Side-chain changes in a nanobody designed against phosphoribosylglycinamide formyltransferase

Target, phosphoribosylglycinamide formyltransferase from Bacteroidota: MATPMPRNIKVHLAIFASGGGSNAQQICSYFSHHPWIDISLIVTNNPNAGVLKVADAFGIPSCVLSKEKRSDKEYMFTLLKQHHVDYIILAGYLLLIPDWLIARFHNKILNIHPSLLPKYGGKGMYGHHVHQAVYDHRDAISGMTIHVVNEEFDKGEILFQKSVAITEDMMPNDIASAVLRLEHRFYSEVIEKYITSHQ

Starting nanobody, numbered sequentially along the chain: QVQLVESGGGLVQAGGSLRLSCTASGRTSSIKVMAWFRQAPGKEREFLATVRWDGGTTYYMDSVKGRFTISRDKGKNTVYLQMDSLKPEDTAVYYCTAISYDGLRKKYWGQGTQVTVSS

In silico complex, binder last:
């Protein structure tokens, strides 16, 4: 694009995250001046989450939700409507998404999981637990899965998967790093492609 | 509305330094963030660095961290990009950008300034 033209934003994303937010950081940089997709809100359940520093650096409004507020259907709908949110992007969000939120954002909630689903999916399988399991089982490959969120954990439509070879000398932290590089490489592109195809 | 004008581009030898400037005019009171992007021939536009207008918080892409420094001068409505240890692969058109917020986020682009790094 040699001569960018100003456009009205047509699609607004909220990022939900619980931790340091390295995927949130990559997503924010990817979309920061996208011509018609914007990150309009960052939501966390953790007042100490590193993702709040990401929100500050990119000038994105953020909200820390107590258990009471994130369980309050009307509060959540009002918050998301105030920020014009069209899609919810999960990026290290460790809490369940309520059924009423999934219903309201039908096919508009995306998640990334650090395994080749269905392997190592389900309750308790997040973060280092996944990579530890890959190591313990001596799997020759690992990877990540980007998928739509529905009422079942990690069982929504798979949008994209990418694998990486695991060598004998890789420890769990090495596996985690290799998978994270795939996540940073592909998540934003898959988000953009999905949104574009559903416009 | 906000208008952005970049300056300071030019030809520089590898290993050299260059300082880009971008001055904002118009409704500048609503600006929250300013940033730099670049686009090399035949490549996608690349985000480089951003700075908060009020607090000065910065963020850099790994590709330029340690070599590039973003800063701003509120009195001059100007954001800078100091580029050190330049490499031929830094050759690109550099764009200043701004994000304003008054209920919705709006994004503005400058016209760009050419930086050419010769070997």
């Amino acid at each position: 694009m040699a001569t960018p033209m100003p456009r009205n934003i047509k699609v607004h994303l909220a990022i939900f995250a619980s931790g340091g937010g390295s995927n949130a950081q990559q997503i924010c940089s990817y979309f920061s001046h996208h011509p018609w997709i914007d990150i309009s809100l960052i939501v966390t359940n953790n007042p100490n989450a590193g993702v709040l520093k990401v929100a500050d650096a990119f000038g994105i409004p953020s909200c820390v939700l107590s258990k009471e507020k994130r369980s309050d259907k009307e509060y959540m709908f009002t918050l998301l409507k105030q920020h014009h949110v069209d899609y919810i992007i999960l990026a290290g969000y460790l809490l369940l998404i309520p059924d009423w939120l999934i219903a309201r954002f039908h096919n508009k909630i995306l998640n990334i999981h650090p395994s080749l689903l269905p392997k190592y999916g389900g309750k308790g399988m997040y973060g280092h637990h996944v990579h530890q399991a890959v190591y313990d089982h001596r799997d020759a490959i690992s990877g990540m899965t980007i998928h739509v969120v529905n009422e079942e954990f990690d069982k929504g439509e798979i949008l994209f998967q990418k694998s990486v070879a695991i060598t004998e000398d890789m420890m769990p932290n090495d596996i985690a790093s290799a998978v994270l590089r795939l996540e940073h490489r592909f998540y934003s592109e898959v988000i953009e492609k999905y949104i574009t195809s559903h416009q | 509305q906000v208008q952005l004008v970049e300056s300071g581009g030019g030809l520089v030898q590898a290993g050299g330094s260059l300082r880009l400037s971008c001055t904002a005019s118009g409704r500048t009171s609503s600006i929250k963030v300013m940033a730099w992007f670049r686009q090399a021939p035949g490549k996608e536009r690349e985000f480089l660095a951003t700075v908060r207008w009020d607090g000065g918080t910065t963020y850099y892409m790994d590709s330029v961290k340690g070599r590039f420094t973003i800063s701003r001068d509120k009195g001059k409505n100007t954001v800078y990009l100091q580029m050190d240890s330049l490499k031929p692969e830094d050759t690109a058109v550099y764009y200043c950008t701004a994000i304003s917020y008054d209920g919705l986020r709006k994004k503005y682009w400058g016209q760009g300034t050419q930086v050419t790094v010769s070997s």

All structures and binding outcomes here are computational predictions, and none has been measured.

Mutant 1 carries I99->Y in CDR3, which is predicted to make the nanobody bind far worse than the starting design. I99 lies against target H33, whereas the tyrosine variant has no reliable binding orientation. The larger, more rigid side chain may not fit there. The starting sequence remains the working design.

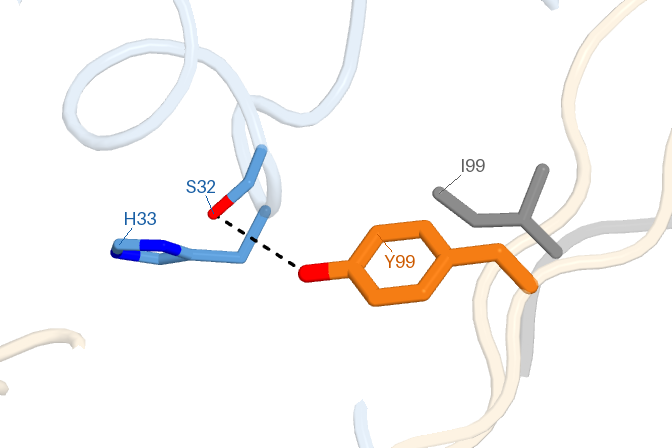
I99->Y beside target S32 and H33, with the old side chain in gray, the new one in orange and target residues in blue. Here and below, any dashes link polar atoms that lie close in one sampled model; a bond that most other predictions lack is treated as absent in the text.

Mutant 2 combines A98->L, G103->F and R105->I in CDR3, and sharply reduces predicted affinity. A98 only grazes target H33 and G103 has no consistent contact, but R105 forms a salt bridge with target D38 and a hydrogen bond to the target's G59 backbone. Isoleucine can make neither. The variant cannot be placed with confidence, and the three effects cannot be separated.

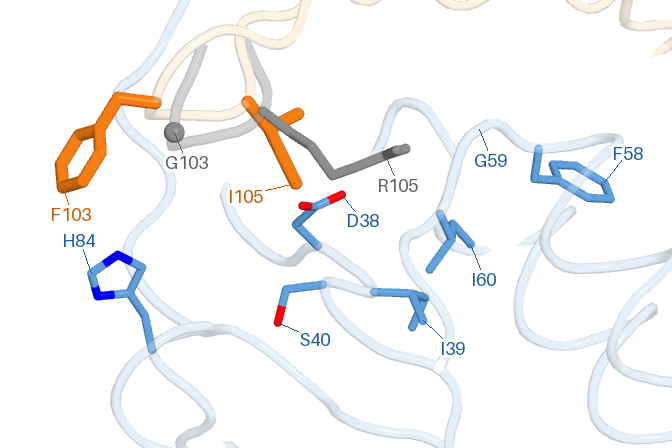
R105->I and G103->F near target D38, G59 and H84, with the variant laid onto the earlier pose.

Mutant 3, L104->F in CDR3, is expected to bind less tightly than the working design. L104 just brushes target H84, and with phenylalanine the pose becomes uncertain. So marginal a contact does not explain the loss.

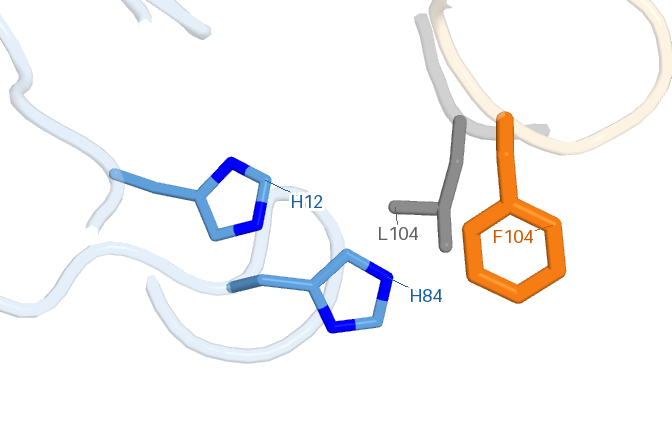
L104->F near target H12 and H84.

Mutant 4 joins V33->L in CDR1 with Y101->W and R105->W in CDR3, and is computed to be strongly unfavorable. Nanobody V33 lightly touches target A57, F58 and G59, while Y101 has no stable partner. All three side chains grow, the R105 salt bridge is forfeited, and no dependable complex emerges. No single change can be blamed.

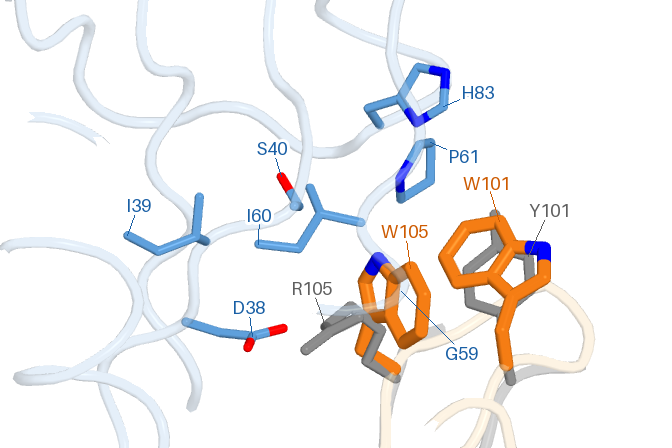
R105->W and Y101->W near target D38, G59 and I60.

Mutant 5, V33->F, brings a large predicted loss of affinity. Valine sits at the edge of target A57, F58 and G59, and the phenylalanine variant finds no convincing pose. The space beside this helix end may be too small for a ring.

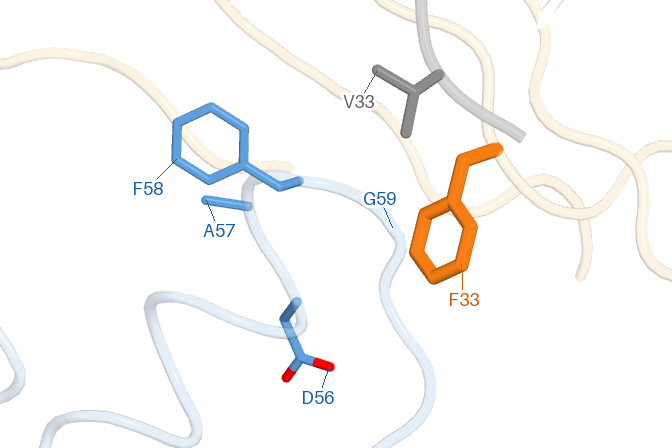
V33->F beside target D56, A57, F58 and G59.

Mutant 6 carries Y59->F in CDR2 with T97->V and I99->L in CDR3, and is predicted to bind far worse. Y59 rests on target Q25 and F58 and hydrogen-bonds to Q25. T97 hydrogen-bonds to target H33, which both it and I99 lie against. The changes remove two bonding hydroxyls and alter the branching at position 99. The pose is no longer well defined, though which change matters is unresolved.

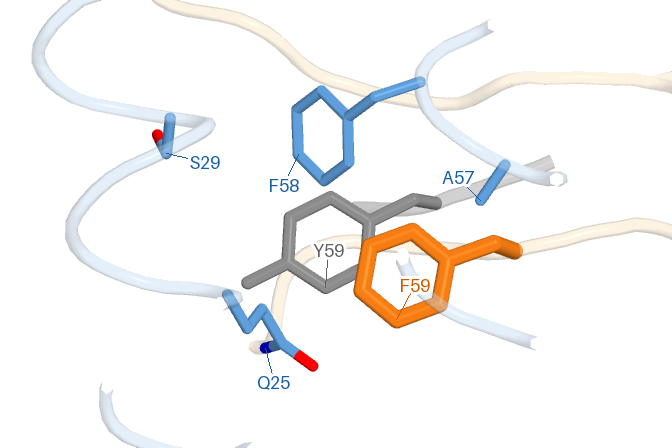
Y59->F near target Q25, S29, A57 and F58.

Mutant 7 is R105->I alone, and greatly reduces modelled affinity. Without the arginine's links to target D38 and the G59 backbone, the model settles on no clear complex. This suggests that the starting pose relies on those polar contacts, and this change could by itself account for mutant 2.

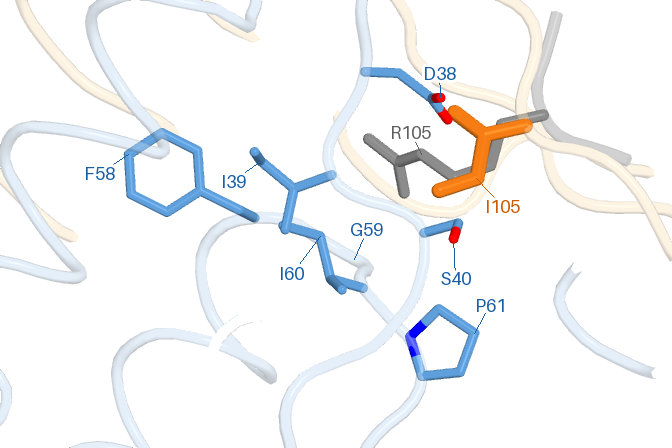
R105->I near target D38, G59 and I60.

Mutant 8, Y108->P in CDR3, is expected to bind more tightly than the working design. Y108 only skims target H33, and proline makes no lasting contact. The nanobody shifts on the target, losing the Y59 hydrogen bond to target Q25 and both polar contacts of R105. These losses do not explain a gain, but proline restricts the backbone and may shape the loop for the new pose. This mutant becomes the working design.

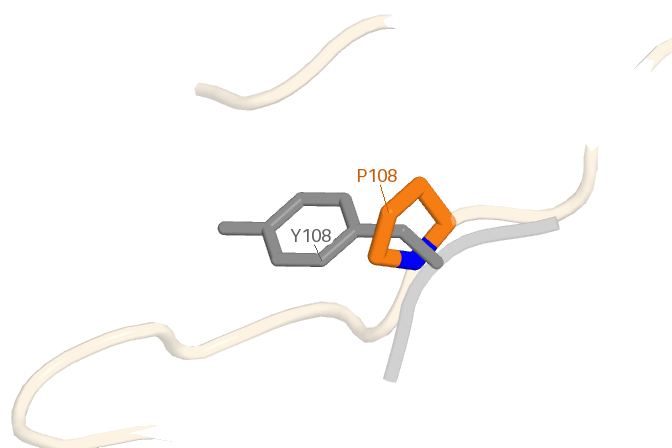
Y108->P, with the old nanobody laid onto the new pose and no target residue close enough to draw.

Mutant 9, Y59->L in CDR2, is computed to be favorable. In the shifted pose, Y59 contacts target Q25, V54 and A57. Leucine keeps all three and adds F58, so a compact aliphatic side chain seems to suit this largely nonpolar patch. The pose moves again, bringing nanobody V33, R52 and T57 against target F58, G59 and K53, respectively, while nanobody M61 leaves Q25. The change is carried forward.

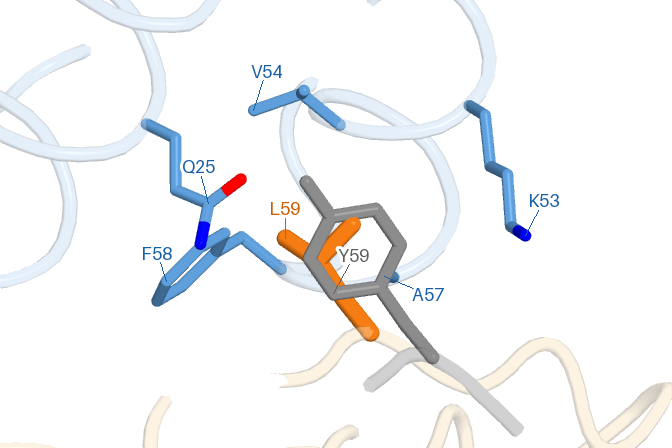
Y59->L among target Q25, K53, V54, A57 and F58.

Mutant 10, Y101->N in CDR3, leaves predicted affinity about the same. Tyrosine now leans on target I60, whereas asparagine hydrogen-bonds to the target's G59 backbone. One interaction apparently compensates for the other, and Y101 stays.

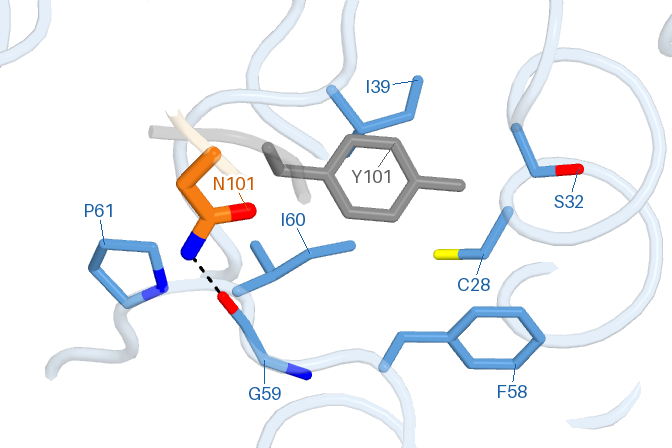
Y101->N near target F58, G59 and I60.

Mutant 11 carries V51->W in CDR2, and is predicted to bind about as well as the working design. Valine has only a glancing contact with target A57, and tryptophan has no regular one. Nanobody M61 gains packing with target Q25 and S29, and K107 gains a backbone hydrogen bond with target H33. Nanobody R52 and T57 lose packing with target G59 and D56, respectively. These shifts seem to cancel, and V51 is retained.

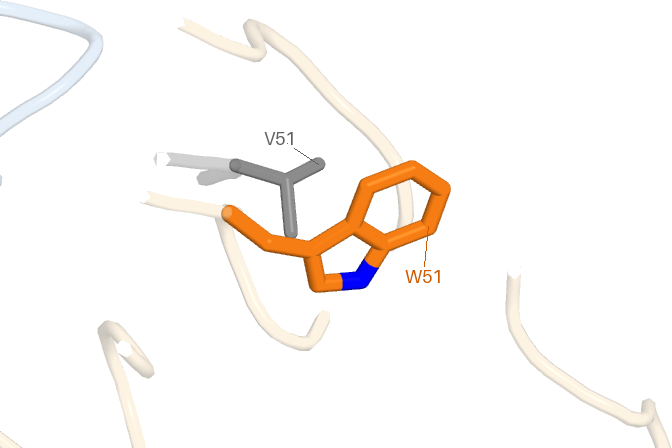
V51->W, with no target residue close enough to draw.

Mutant 12, T57->Y in CDR2, severely reduces computed affinity. Threonine nestles against target K53, D56 and A57 and hydrogen-bonds to D56. Tyrosine carries its hydroxyl much farther out and probably crowds the helix, and the variant has no credible pose. T57 stays.

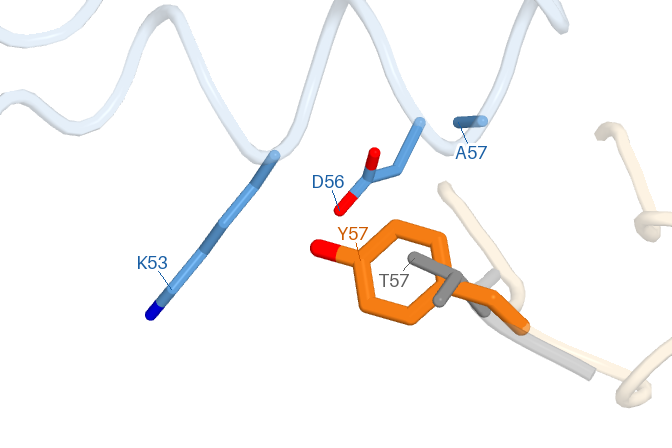
T57->Y beside target K53, D56 and A57.

Mutant 13, A98->I in CDR3, is expected to bind more tightly than the working design. Both residues merely graze target H33. Nanobody V33 gains packing with target A57, while nanobody T50, R52 and K107 lose it with target A57, G59 and S32, respectively. The contacts offer no clear explanation, although a branched side chain might steady the base of the loop. I98 enters the working design.

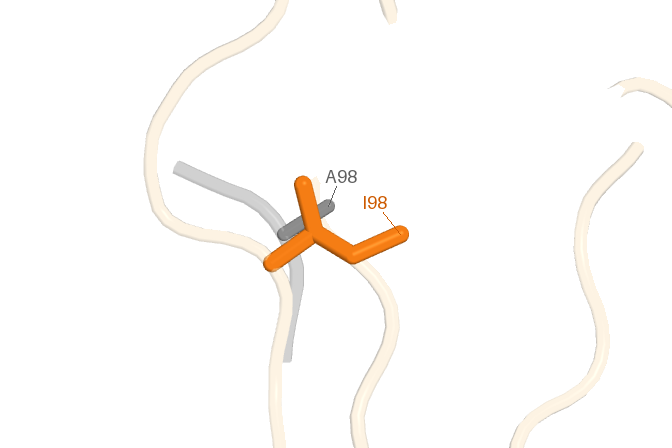
A98->I, with no target residue close enough to draw.

Mutant 14, R52->N in CDR2, has little computed effect. Arginine forms a salt bridge with target D56, packs against it and hydrogen-bonds to its backbone. Asparagine replaces the salt bridge with a neutral hydrogen bond and preserves the rest, while nanobody T50 regains target A57. A positive charge thus appears dispensable here. The working design keeps R52.

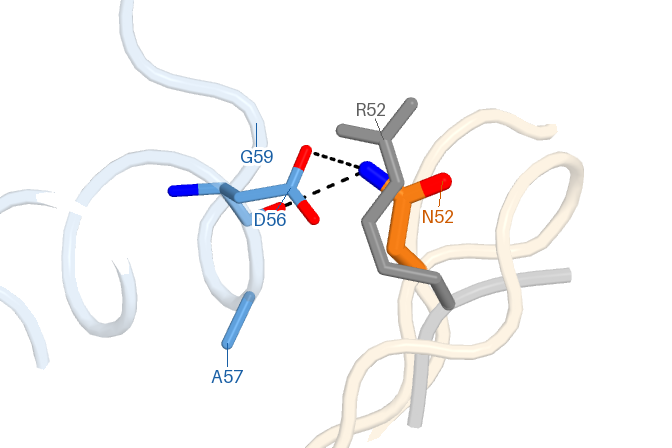
R52->N beside target D56, A57 and G59.

Mutant 15 combines R52->N with S100->A and R105->T in CDR3, and brings a predicted gain in affinity. N52 again hydrogen-bonds to the side chain and backbone of target D56. Position 100 trades a faint contact with target F58 and G59 for one with S32. R105 has no persistent partner in this pose, nor does threonine, which may be why the arginine can now go. Nanobody T50 packs with target A57, the I98 backbone hydrogen-bonds to target H33, and Y101 bonds to the target's C28 backbone. Since R52->N alone is neutral, the gain probably involves one or both CDR3 changes. All three are carried forward.

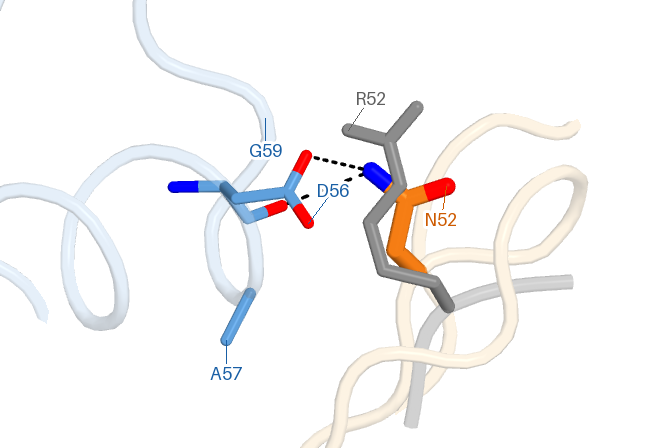
R52->N in the triple mutant, beside target D56, A57 and G59.

Mutant 16 carries N52->M, T97->I and K107->H, and is predicted to bind far worse. N52 hydrogen-bonds to target D56, T97 to target H33, and K107 to the target's S32 backbone while lying along H33. Methionine and isoleucine lack the donor groups, and histidine lacks lysine's reach. The variant has no trustworthy pose, and the damage cannot be assigned to one change.

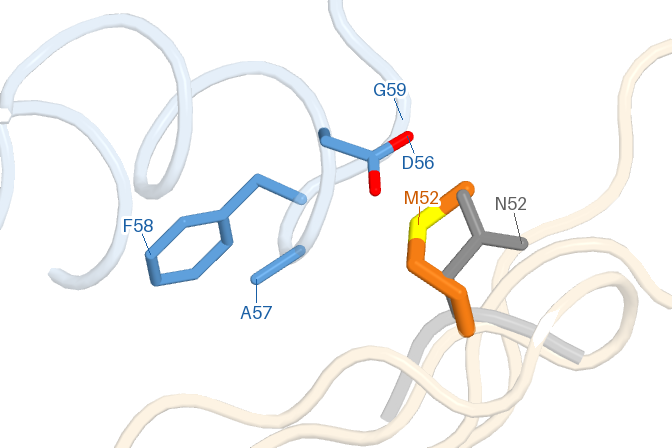
N52->M near target D56, A57, F58 and G59, with the variant laid onto the earlier pose.

The best design overall is mutant 15, which carries R52->N, Y59->L, A98->I, S100->A, R105->T and Y108->P. Its interface is modelled with confidence, and it is predicted to bind far better than the starting nanobody.

Final sequence: QVQLVESGGGLVQAGGSLRLSCTASGRTSSIKVMAWFRQAPGKEREFLATVNWDGGTTLYMDSVKGRFTISRDKGKNTVYLQMDSLKPEDTAVYYCTIIAYDGLTKKPWGQGTQVTVSS

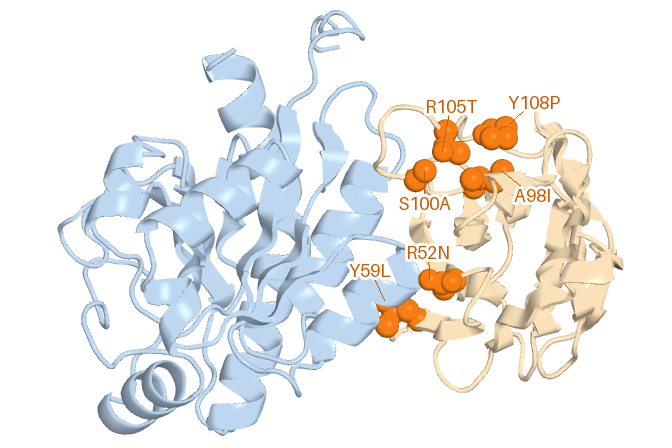
The final complex, with the target in pale blue, the nanobody in pale orange and the changed side chains as orange spheres.

The predictions favor a binder that covers the target's A57 and F58 with nonpolar surface and hydrogen-bonds to D56 and H33 on either side. Nanobody V33, F47, T50, L59, I99 and Y101 surround target F58, with leucine preferred to tyrosine at position 59. Y101 also reaches target C28, S32, D38, I39 and I60. Target D56 suits hydrogen-bond donors, namely threonine at nanobody position 57 and asparagine or arginine at 52. Target H33 is held by the T97 hydroxyl, the I98 backbone and packing from K107 and W109. Isoleucine at 98 and proline at 108 are favored despite little or no side-chain contact with the target.

The predictions argue against aromatic rings at nanobody positions 33, 57, 99 and 104, and against removing several hydrogen-bonding groups at once. Arginine at 105 appears worth keeping only while the pose pairs it with target D38.